The target is small ribosomal subunit protein bS6 from Verrucomicrobiota.

Target sequence: MNRYEALLALNTRGKEETIKDTIERLENTLKAEGATIEQVQRLEKRELAYETDHLRTAYFVNFVFEAAPTAIVKMRSKLKLDNDILLQNYLKLPAKKAPAAAAA

Starting nanobody, numbered sequentially along the chain: QLQLVESGGGLVQAGGSLRLSCTASGFARAMGWFRQGPGKEREFVASINGNGIFTYYADSVKGRFTISRDNAKNTLYLQMNSLKSEDTAVYYCAASDRFLLRSLDDVDYWGKGTRVTVSS

Backbone model:
């Protein structure tokens, strides 16, 4: 089990009211692949300045979770087929610090 | 402890360009640049999240400075164009365990700084 973050850019064209439902569906998708969700950070809409002179607007959500490394491959493959996902990026995070040894 | 080493500072004419680099000793989540001019408090310049997609800029540098990172090299960059005398400062590399950093309170690790002097 490793700690990860997945930053997802969501298609927002005519779907503002469904963004909440989309985020909930994505959270369940990650859980189904074995993720234990630590945090869901709903971020603002942002313009994508990505490799070209064309800009796209997307709604960004960041998931922080624990999962097996093999689950990341499955998540990536499944979300690649999802038409609501414009971009997905996974980073392995450092483990959370253990609580200080206050018991000592 | 994460170590941050800046380079690329120097003397440059107003209107010129300079590129700062910061090499980290390991992976850092959020990274950014702060600066401290003569007689001033350290101020936020720009930040970038762990995967390089989210960037933020102080209003004073927006449109002139570009932050980027190369995670394969654990290196953070600041491209500074159209430099002004007001940009004269010691520039500090910063890193955070948070998703993004925007203020001094967000910073977990500091570099030693690199001096940039913009002459008229």
């Amino acid at each position: 089990m490793n700690r990860y973050e997945a930053l997802l850019a969501l298609n927002t064209r005519g779907k503002e009211e469904t963004i909440k439902d989309t985020i909930e569906r994505l959270e369940n998708t990650l859980k189904a692949e074995g993720a234990t969700i630590e945090q869901v950070q709903r971020l603002e809409k942002r313009e994508l300045a990505y490799e070209t002179d064309h800009l796209r607007t997307a709604y960004f959500v960041n998931f922080v979770f624990e999962a097996a490394p093999t689950a990341i491959v499955k998540m990536r493959s499944k979300l690649k087929l999802d038409n609501d996902i414009l971009l997905q990026n996974y980073l392995k995070l450092p483990a959370k610090k253990a609580p200080a040894a206050a018991a000592a | 402890q994460l170590q941050l080493v800046e380079s690329g500072g120097g003397l440059v004419q107003a209107g010129g360009s300079l590129r700062l680099s910061c090499t980290a000793s390991g992976f850092a989540r959020a990274m950014g640049w702060f600066r401290q001019g003569p007689g001033k408090e350290r101020e936020f310049v720009a930040s970038i999240n762990g995967n390089g997609i989210f960037t933020y800029y102080a209003d004073s540098v927006k449109g002139r400075f570009t932050i980027s990172r190369d995670n394969a090299k654990n290196t953070l960059y600041l491209q500074m164009n159209s430099l002004k005398s007001e940009d004269t400062a010691v520039y500090y590399c910063a890193a955070s365990d948070r998703f993004l950093l925007r203020s001094l309170d967000d910073v977990d690790y500091w570099g030693k700084g690199t001096r940039v002097t913009v002459s008229s």

All structures and binding effects described here were predicted by computation, and none was measured.

## Design 1

Three binder mutations came together, Arg29 to His in CDR1, Asn51 to Gln in CDR2 and Phe99 to Met in CDR3, and the result was inferior to the starting nanobody by the score. Neither molecule could be placed reliably on the target, so there were no trustworthy contacts to compare. The starting sequence remained the current lead.

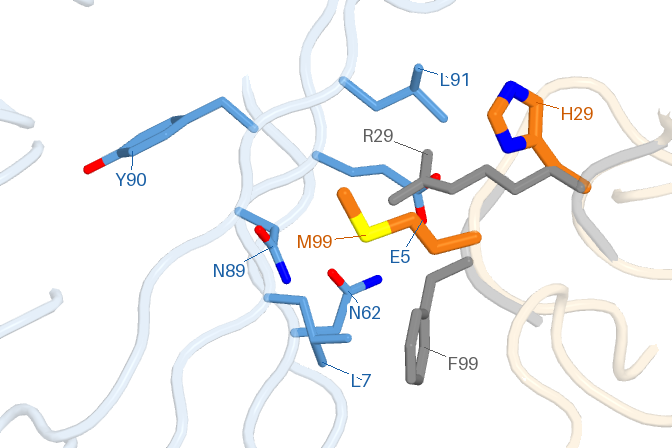
Phe99 to Met and Arg29 to His near target Glu5, Leu7 and Asn62, with the old binder laid onto the new pose (old side chains gray, new ones orange, target residues blue). Here and below, any dashes link polar atoms that lie close in one sampled model; some don't hold up in repeat predictions, and the text doesn't count them.

## Design 2

Changing binder Arg29 to Lys made the nanobody less likely to bind, by the model. Lysine keeps the positive charge but replaces the flat guanidinium group with a compact amine. The binding mode stayed uncertain, leaving the loss unexplained.

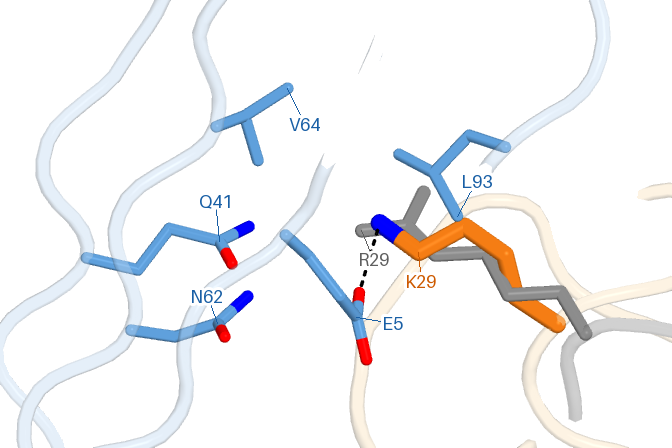
Arg29 to Lys, shown with target Glu5, Gln41 and Leu93.

## Design 3

Binder Arg29 to Tyr, Arg98 to Gly and Leu104 to Ile were together expected to reduce affinity. The combination removed two positive charges and put a flexible glycine into CDR3. No dependable complex emerged, and the three effects could not be separated.

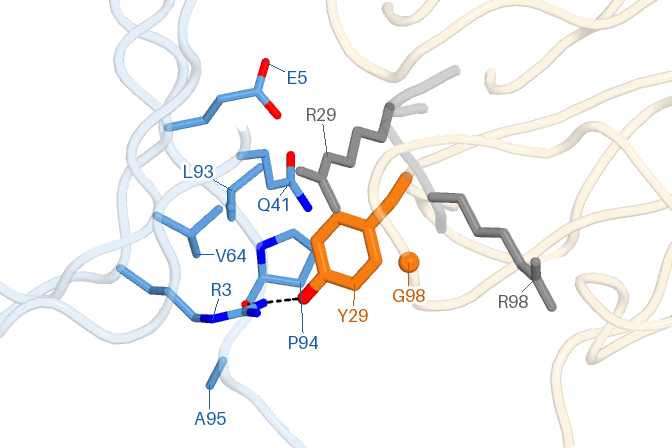
Arg29 to Tyr and Arg98 to Gly, with target Arg3, Glu5, Leu93 and Pro94.

## Design 4

With binder Arg29 changed to Met, the design was inferior to the current lead by the score. Methionine retains much of arginine's reach without its charge, but neutralizing the position this way did not settle the nanobody into a clear orientation.

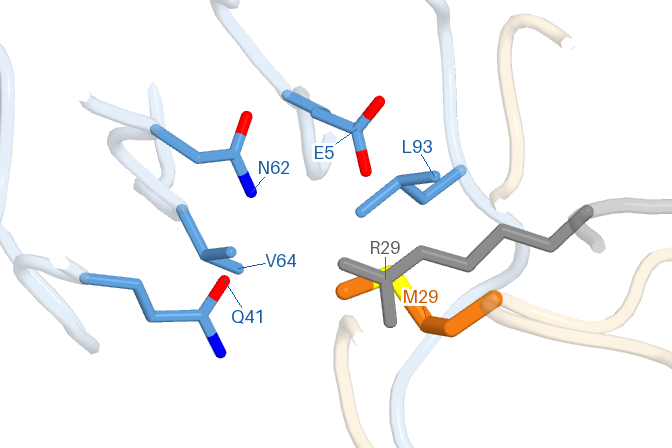
Arg29 to Met beside target Glu5, Val64 and Leu93.

## Design 5

Mutating binder Arg29 to Ile lowered the modelled likelihood of binding. Isoleucine is shorter, hydrophobic and branched close to the backbone. The placement was again too doubtful to show which property mattered.

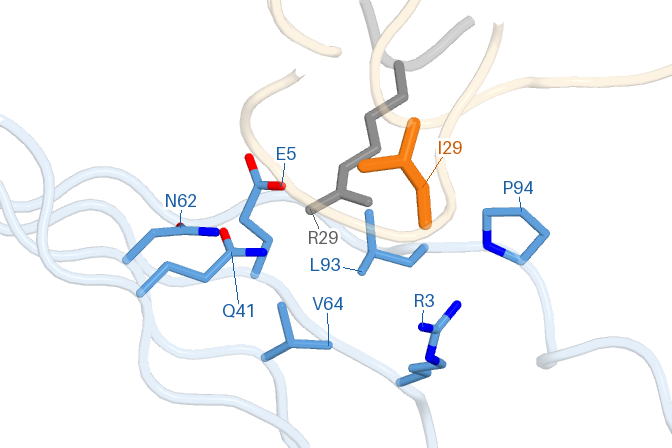
Arg29 to Ile among target Arg3, Glu5, Val64 and Leu93.

## Design 6

Binder Arg29 to Thr was predicted to reduce affinity, and the complex remained unresolved. A small polar residue thus joined the charged and hydrophobic replacements that had failed to improve on arginine in the starting background.

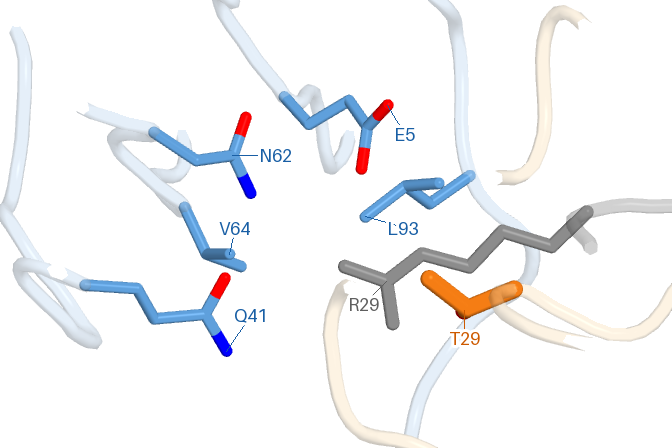
Arg29 to Thr, drawn with target Glu5, Gln41 and Asn62.

## Design 7

The binder took Arg29 to Phe, Asn51 to Leu and Tyr56 to Trp, and came out inferior by the score. All three add nonpolar surface, which generally helps only when it meets a complementary patch. Without a credible docked structure, there was no telling whether any of them did.

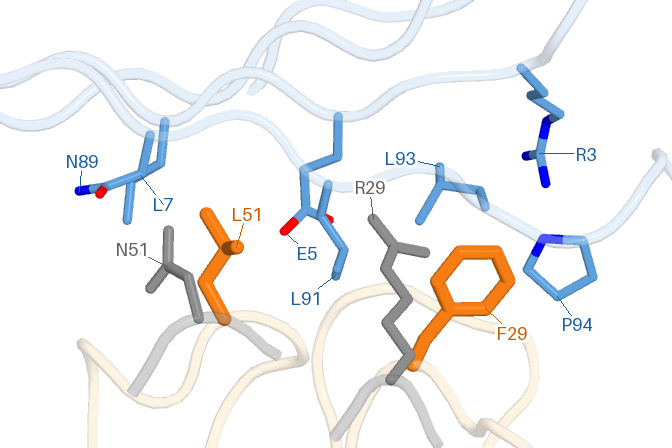
Arg29 to Phe and Asn51 to Leu, with target Leu7, Asn89, Leu91 and Leu93.

## Design 8

Binder Phe27 to Tyr left the nanobody less likely to bind, by the model. The mutation added only a hydroxyl to the ring, and the uncertain geometry offered no reason for its cost. The starting sequence was still the current lead.

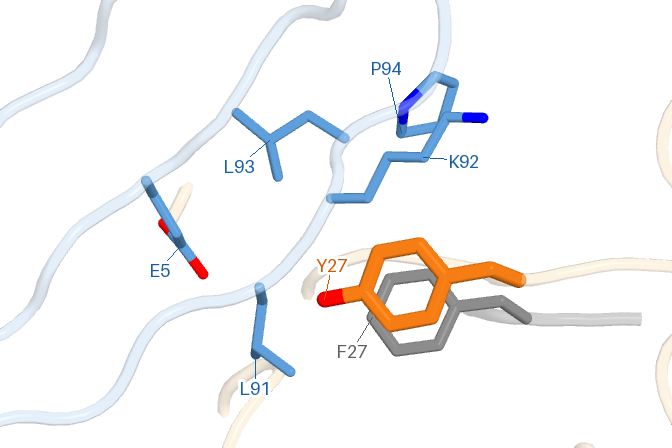
Phe27 to Tyr alongside target Leu91, Lys92, Leu93 and Pro94.

## Design 9

Changing binder Asn51 to Ser was expected to enhance affinity. Whereas the asparagine version had no reliable placement, this one adopted a defined position on the target, with Ser51 just grazing target Leu7, Asn89 and Leu91.

Such light contact suggests that serine contributed little directly. A plausible inference is that a smaller side chain let CDR2 settle against the target's strands. The larger Gln and Leu at this position had both appeared in inferior designs, which fits, although each came with other mutations. Ser51 was carried forward in the new current lead.

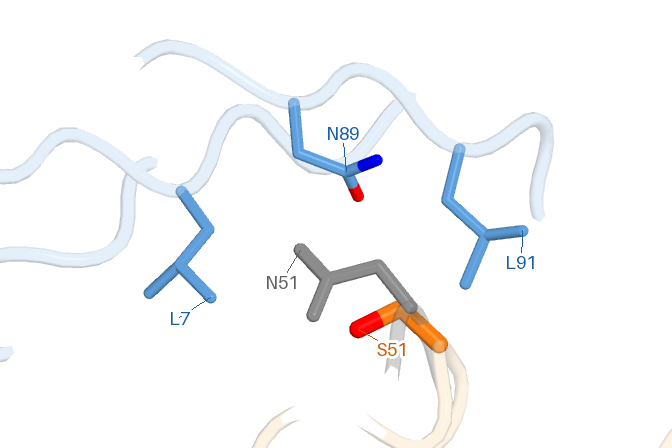
Asn51 to Ser next to target Leu7, Asn89 and Leu91.

## Design 10

Binder Leu100 to Glu produced a design far superior by the score. The leucine had made no consistent contact with the target, whereas the glutamate formed a salt bridge with target Arg46. Elsewhere, binder Asp97 gained a salt bridge with target Lys97, and binder Tyr56 lost its hydrogen bond and packing with target Glu44.

A carboxylate complements arginine in both charge and hydrogen bonding geometry, so the new pair probably anchored CDR3, though the other rearrangements may have contributed. The current lead now carried Ser51 and Glu100.

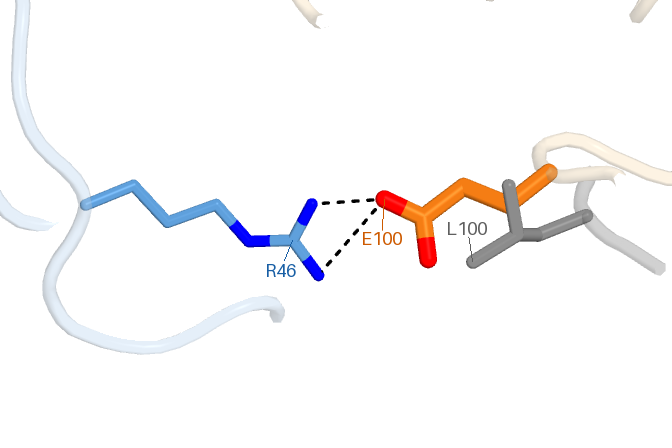
Leu100 to Glu with target Arg46.

## Design 11

Binder Ala28 to Gly left predicted affinity essentially unchanged. Neither residue engaged the target in a lasting way, so removing the methyl group apparently cost the interface nothing and added nothing. The mutation was not adopted here.

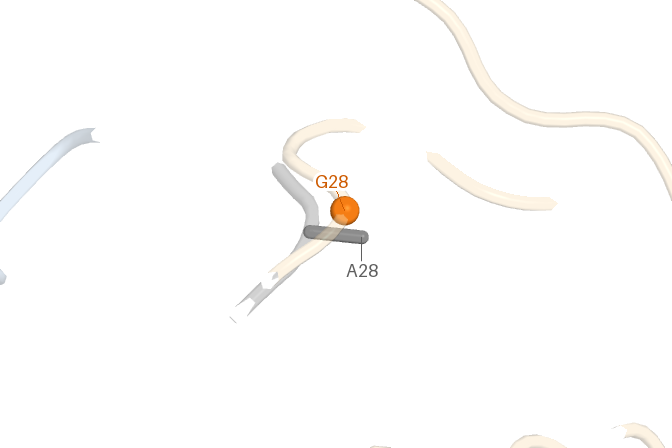
Ala28 to Gly, with no target residue near enough to be drawn.

## Design 12

Combining binder Arg29 to Gln, Tyr56 to Met and Asp108 to Gly made binding less likely, by the model. In the current lead, Arg29 formed a salt bridge with target Glu5 and rested against Leu93, while lying close to the like charge of target Arg3. Glutamine kept only the Leu93 contact. Met56 lost the tyrosine's hydrogen bond to target Arg46, and Gly108 lost the aspartate's salt bridge to target Lys97.

The lost polar interactions probably outweighed any relief from repulsion, but no single mutation could be blamed.

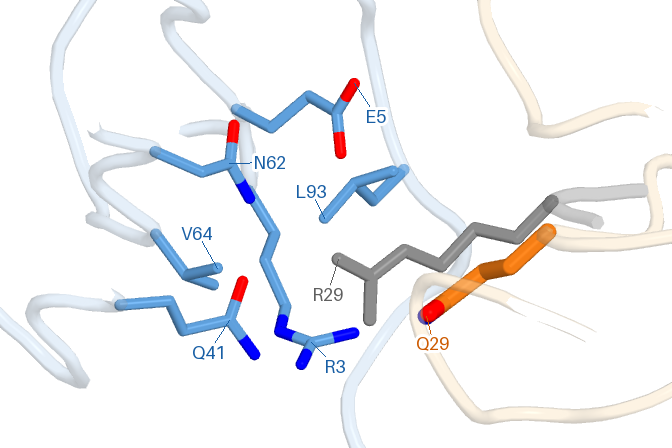
Arg29 to Gln near target Arg3, Glu5 and Leu93.

## Design 13

Binder Glu100 to Asn was expected to reduce affinity sharply. The salt bridge to target Arg46 disappeared, and the shorter, neutral asparagine found no stable partner. Binder Tyr56 also lost its hydrogen bond to Arg46, while binder Phe54 picked up a contact with target Glu44.

Leucine and asparagine had now both fared much worse than glutamate. This suggests that position 100 needed negative charge, sufficient reach or both, and that polarity alone was not enough.

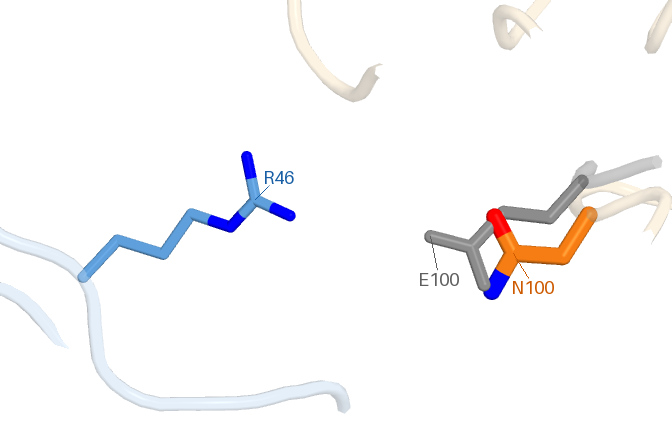
Glu100 to Asn with target Arg46.

## Design 14

With binder Asp97 to Thr, Phe99 to Tyr and Glu100 to Arg, the design was far inferior by the score and could no longer be placed with confidence. In the current lead, Asp97 paired with target Lys97 and Glu100 with target Arg46, while Phe99 nestled against target Glu5, Leu7, Leu43 and Asn62.

Reversing the charge at position 100 would set one arginine opposite another, making it a natural suspect after design 13. The removed aspartate and the added ring hydroxyl may also have mattered.

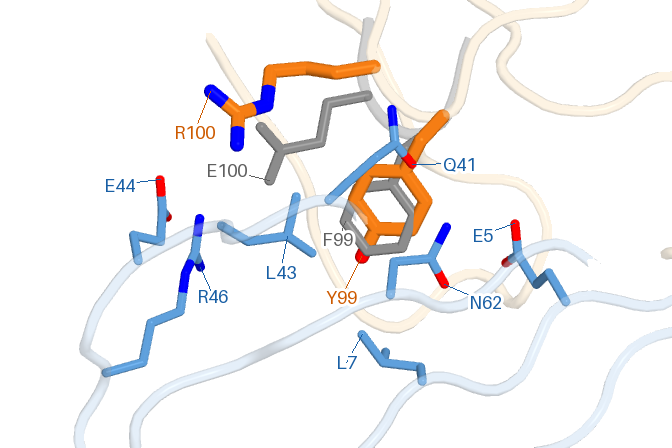
Phe99 to Tyr and Glu100 to Arg, with target Glu5, Leu7, Leu43, Arg46 and Asn62.

## Design 15

Binder Arg29 to Met, Asn49 to Leu and Tyr56 to Gln made the nanobody much less likely to bind, by the model, and its orientation became uncertain. Methionine could not reproduce the salt bridge from Arg29 to target Glu5, and glutamine may have been too short to replace the hydrogen bond from Tyr56 to target Arg46. Asn49 had only brushed target Leu7, so a leucine there might have disturbed CDR2 itself. These remained possibilities, since the mutations came together.

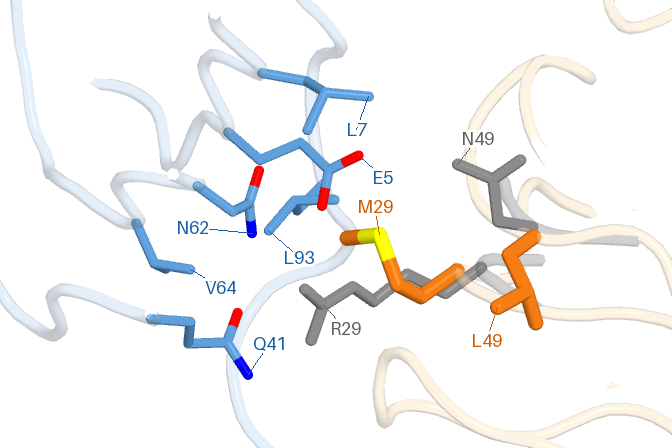
Arg29 to Met and Asn49 to Leu, with the variant laid onto the earlier design's pose near target Glu5, Leu7 and Leu93.

## Design 16

Mutating binder Phe54 to Asp brought a large drop in expected affinity. The phenylalanine had lain against target Leu7, Arg46 and Phe60, while the aspartate variant had no well-defined binding mode.

An acid near Arg46 might look attractive after design 10. However, an aromatic ring can cover leucine, phenylalanine and the side of an arginine together, which a small carboxylate cannot do. Lost packing and the cost of desolvating a charge beside nonpolar residues are the likely explanations.

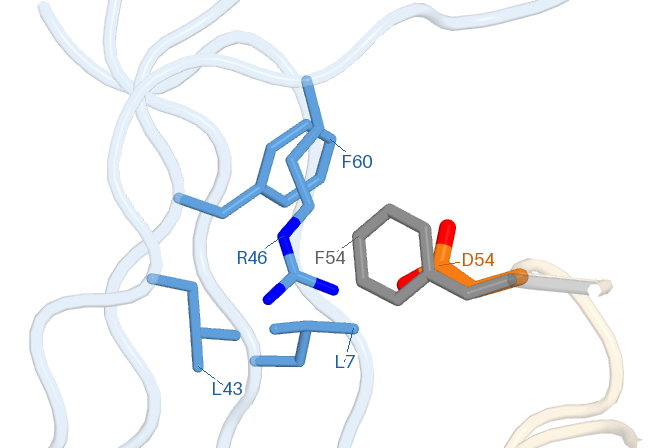
Phe54 to Asp, with the variant laid onto the earlier design's pose beside target Leu7, Leu43, Arg46 and Phe60.

## Design 17

Binder Phe99 to Ile was far inferior to the current lead by the score. The ring had spanned target Glu5, Leu7, Leu43 and Asn62, but isoleucine reached only Asn62. Binder Phe54 gained contact with target Leu43, which evidently did not compensate.

Because both side chains are hydrophobic, the loss points to size and shape. A broad, flat ring seems to cover this stretch of strands in a way that a short, branched chain cannot.

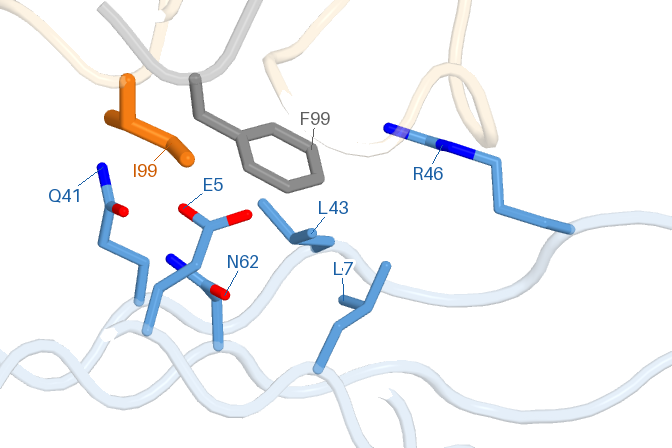
Phe99 to Ile among target Glu5, Leu7, Leu43 and Asn62.

## Design 18

Binder Ala28 to Gly, Arg29 to Tyr and Asp97 to Arg were together expected to enhance affinity, and all three were kept. Unlike the alanine, Gly28 lightly skimmed target Leu91 through Pro94. Tyr29 rested on target Pro94, giving up the arginine's Glu5 salt bridge and Leu93 contact but also its unfavorable approach to Arg3. Arg97 exchanged the salt bridge with target Lys97 for packing against that residue and a hydrogen bond to the backbone of target Ala95, although it brought its own positive charge near Arg3. Binder Phe27 gained contact with target Lys92 and lost it with Leu91 and Pro94.

Aromatic rings often stack well on proline, and arginine readily donates hydrogen bonds to backbone carbonyls, so the gain may reflect a better fit along this target loop. No one mutation can take the credit: Gly28 alone had been neutral, and the other two were never tested singly.

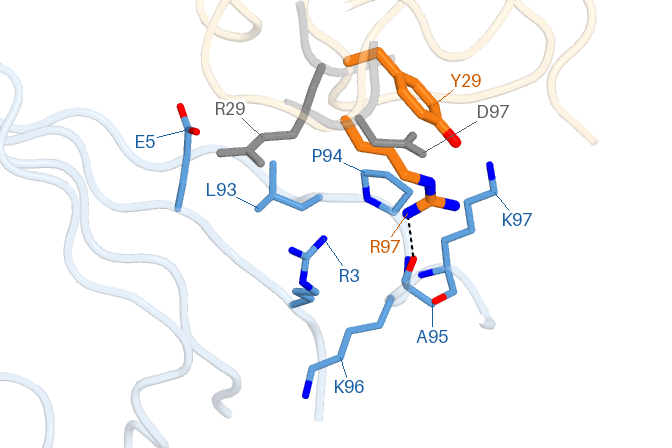
Arg29 to Tyr and Asp97 to Arg, with target Arg3, Glu5, Pro94, Ala95 and Lys97.

## What the predictions favor

Design 18 was the best overall, far superior to the start by the score and with a confidently modelled interface. It carried Ala28 to Gly, Arg29 to Tyr, Asn51 to Ser, Asp97 to Arg and Leu100 to Glu.

Final sequence: QLQLVESGGGLVQAGGSLRLSCTASGFGYAMGWFRQGPGKEREFVASINGSGIFTYYADSVKGRFTISRDNAKNTLYLQMNSLKSEDTAVYYCAASRRFELRSLDDVDYWGKGTRVTVSS

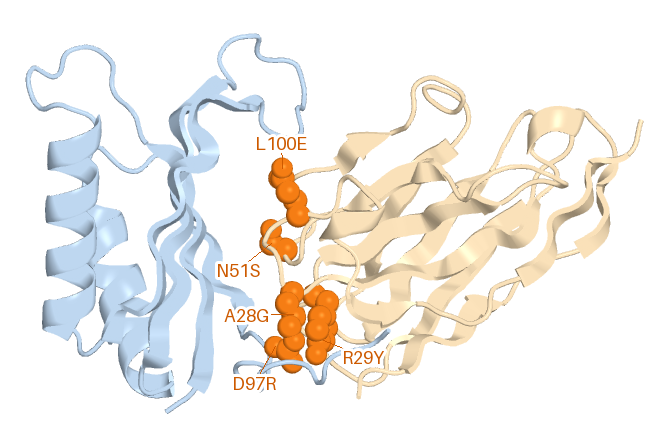
The whole final complex, with the target pale blue, the binder pale orange and the side chains that differ from the start as orange spheres.

The predictions favor aromatic rings over the target's strands. Binder Phe54 and Phe99 shared target Leu7 and extended to Phe60 and Leu43 respectively, with binder Ile53 lying against target Leu7 and Asn89. Beside that patch, they favor glutamate at binder position 100 to pair with target Arg46, supported by a hydrogen bond from binder Tyr56, and a small residue such as serine at position 51.

Along target Lys92 to Lys97, the preferred arrangement used binder Phe27 and Tyr29 for packing and Arg97 for a backbone hydrogen bond, although the evidence for positions 28, 29 and 97 applies only to the combination.

By the model, the things to avoid are replacing the ring at binder position 54 with a small acid, shrinking the ring at 99 to a branched aliphatic chain, and removing the negative charge at 100. Both designs that replaced Tyr56 in the established interface were also inferior, so that tyrosine is worth keeping, though its contribution was never isolated.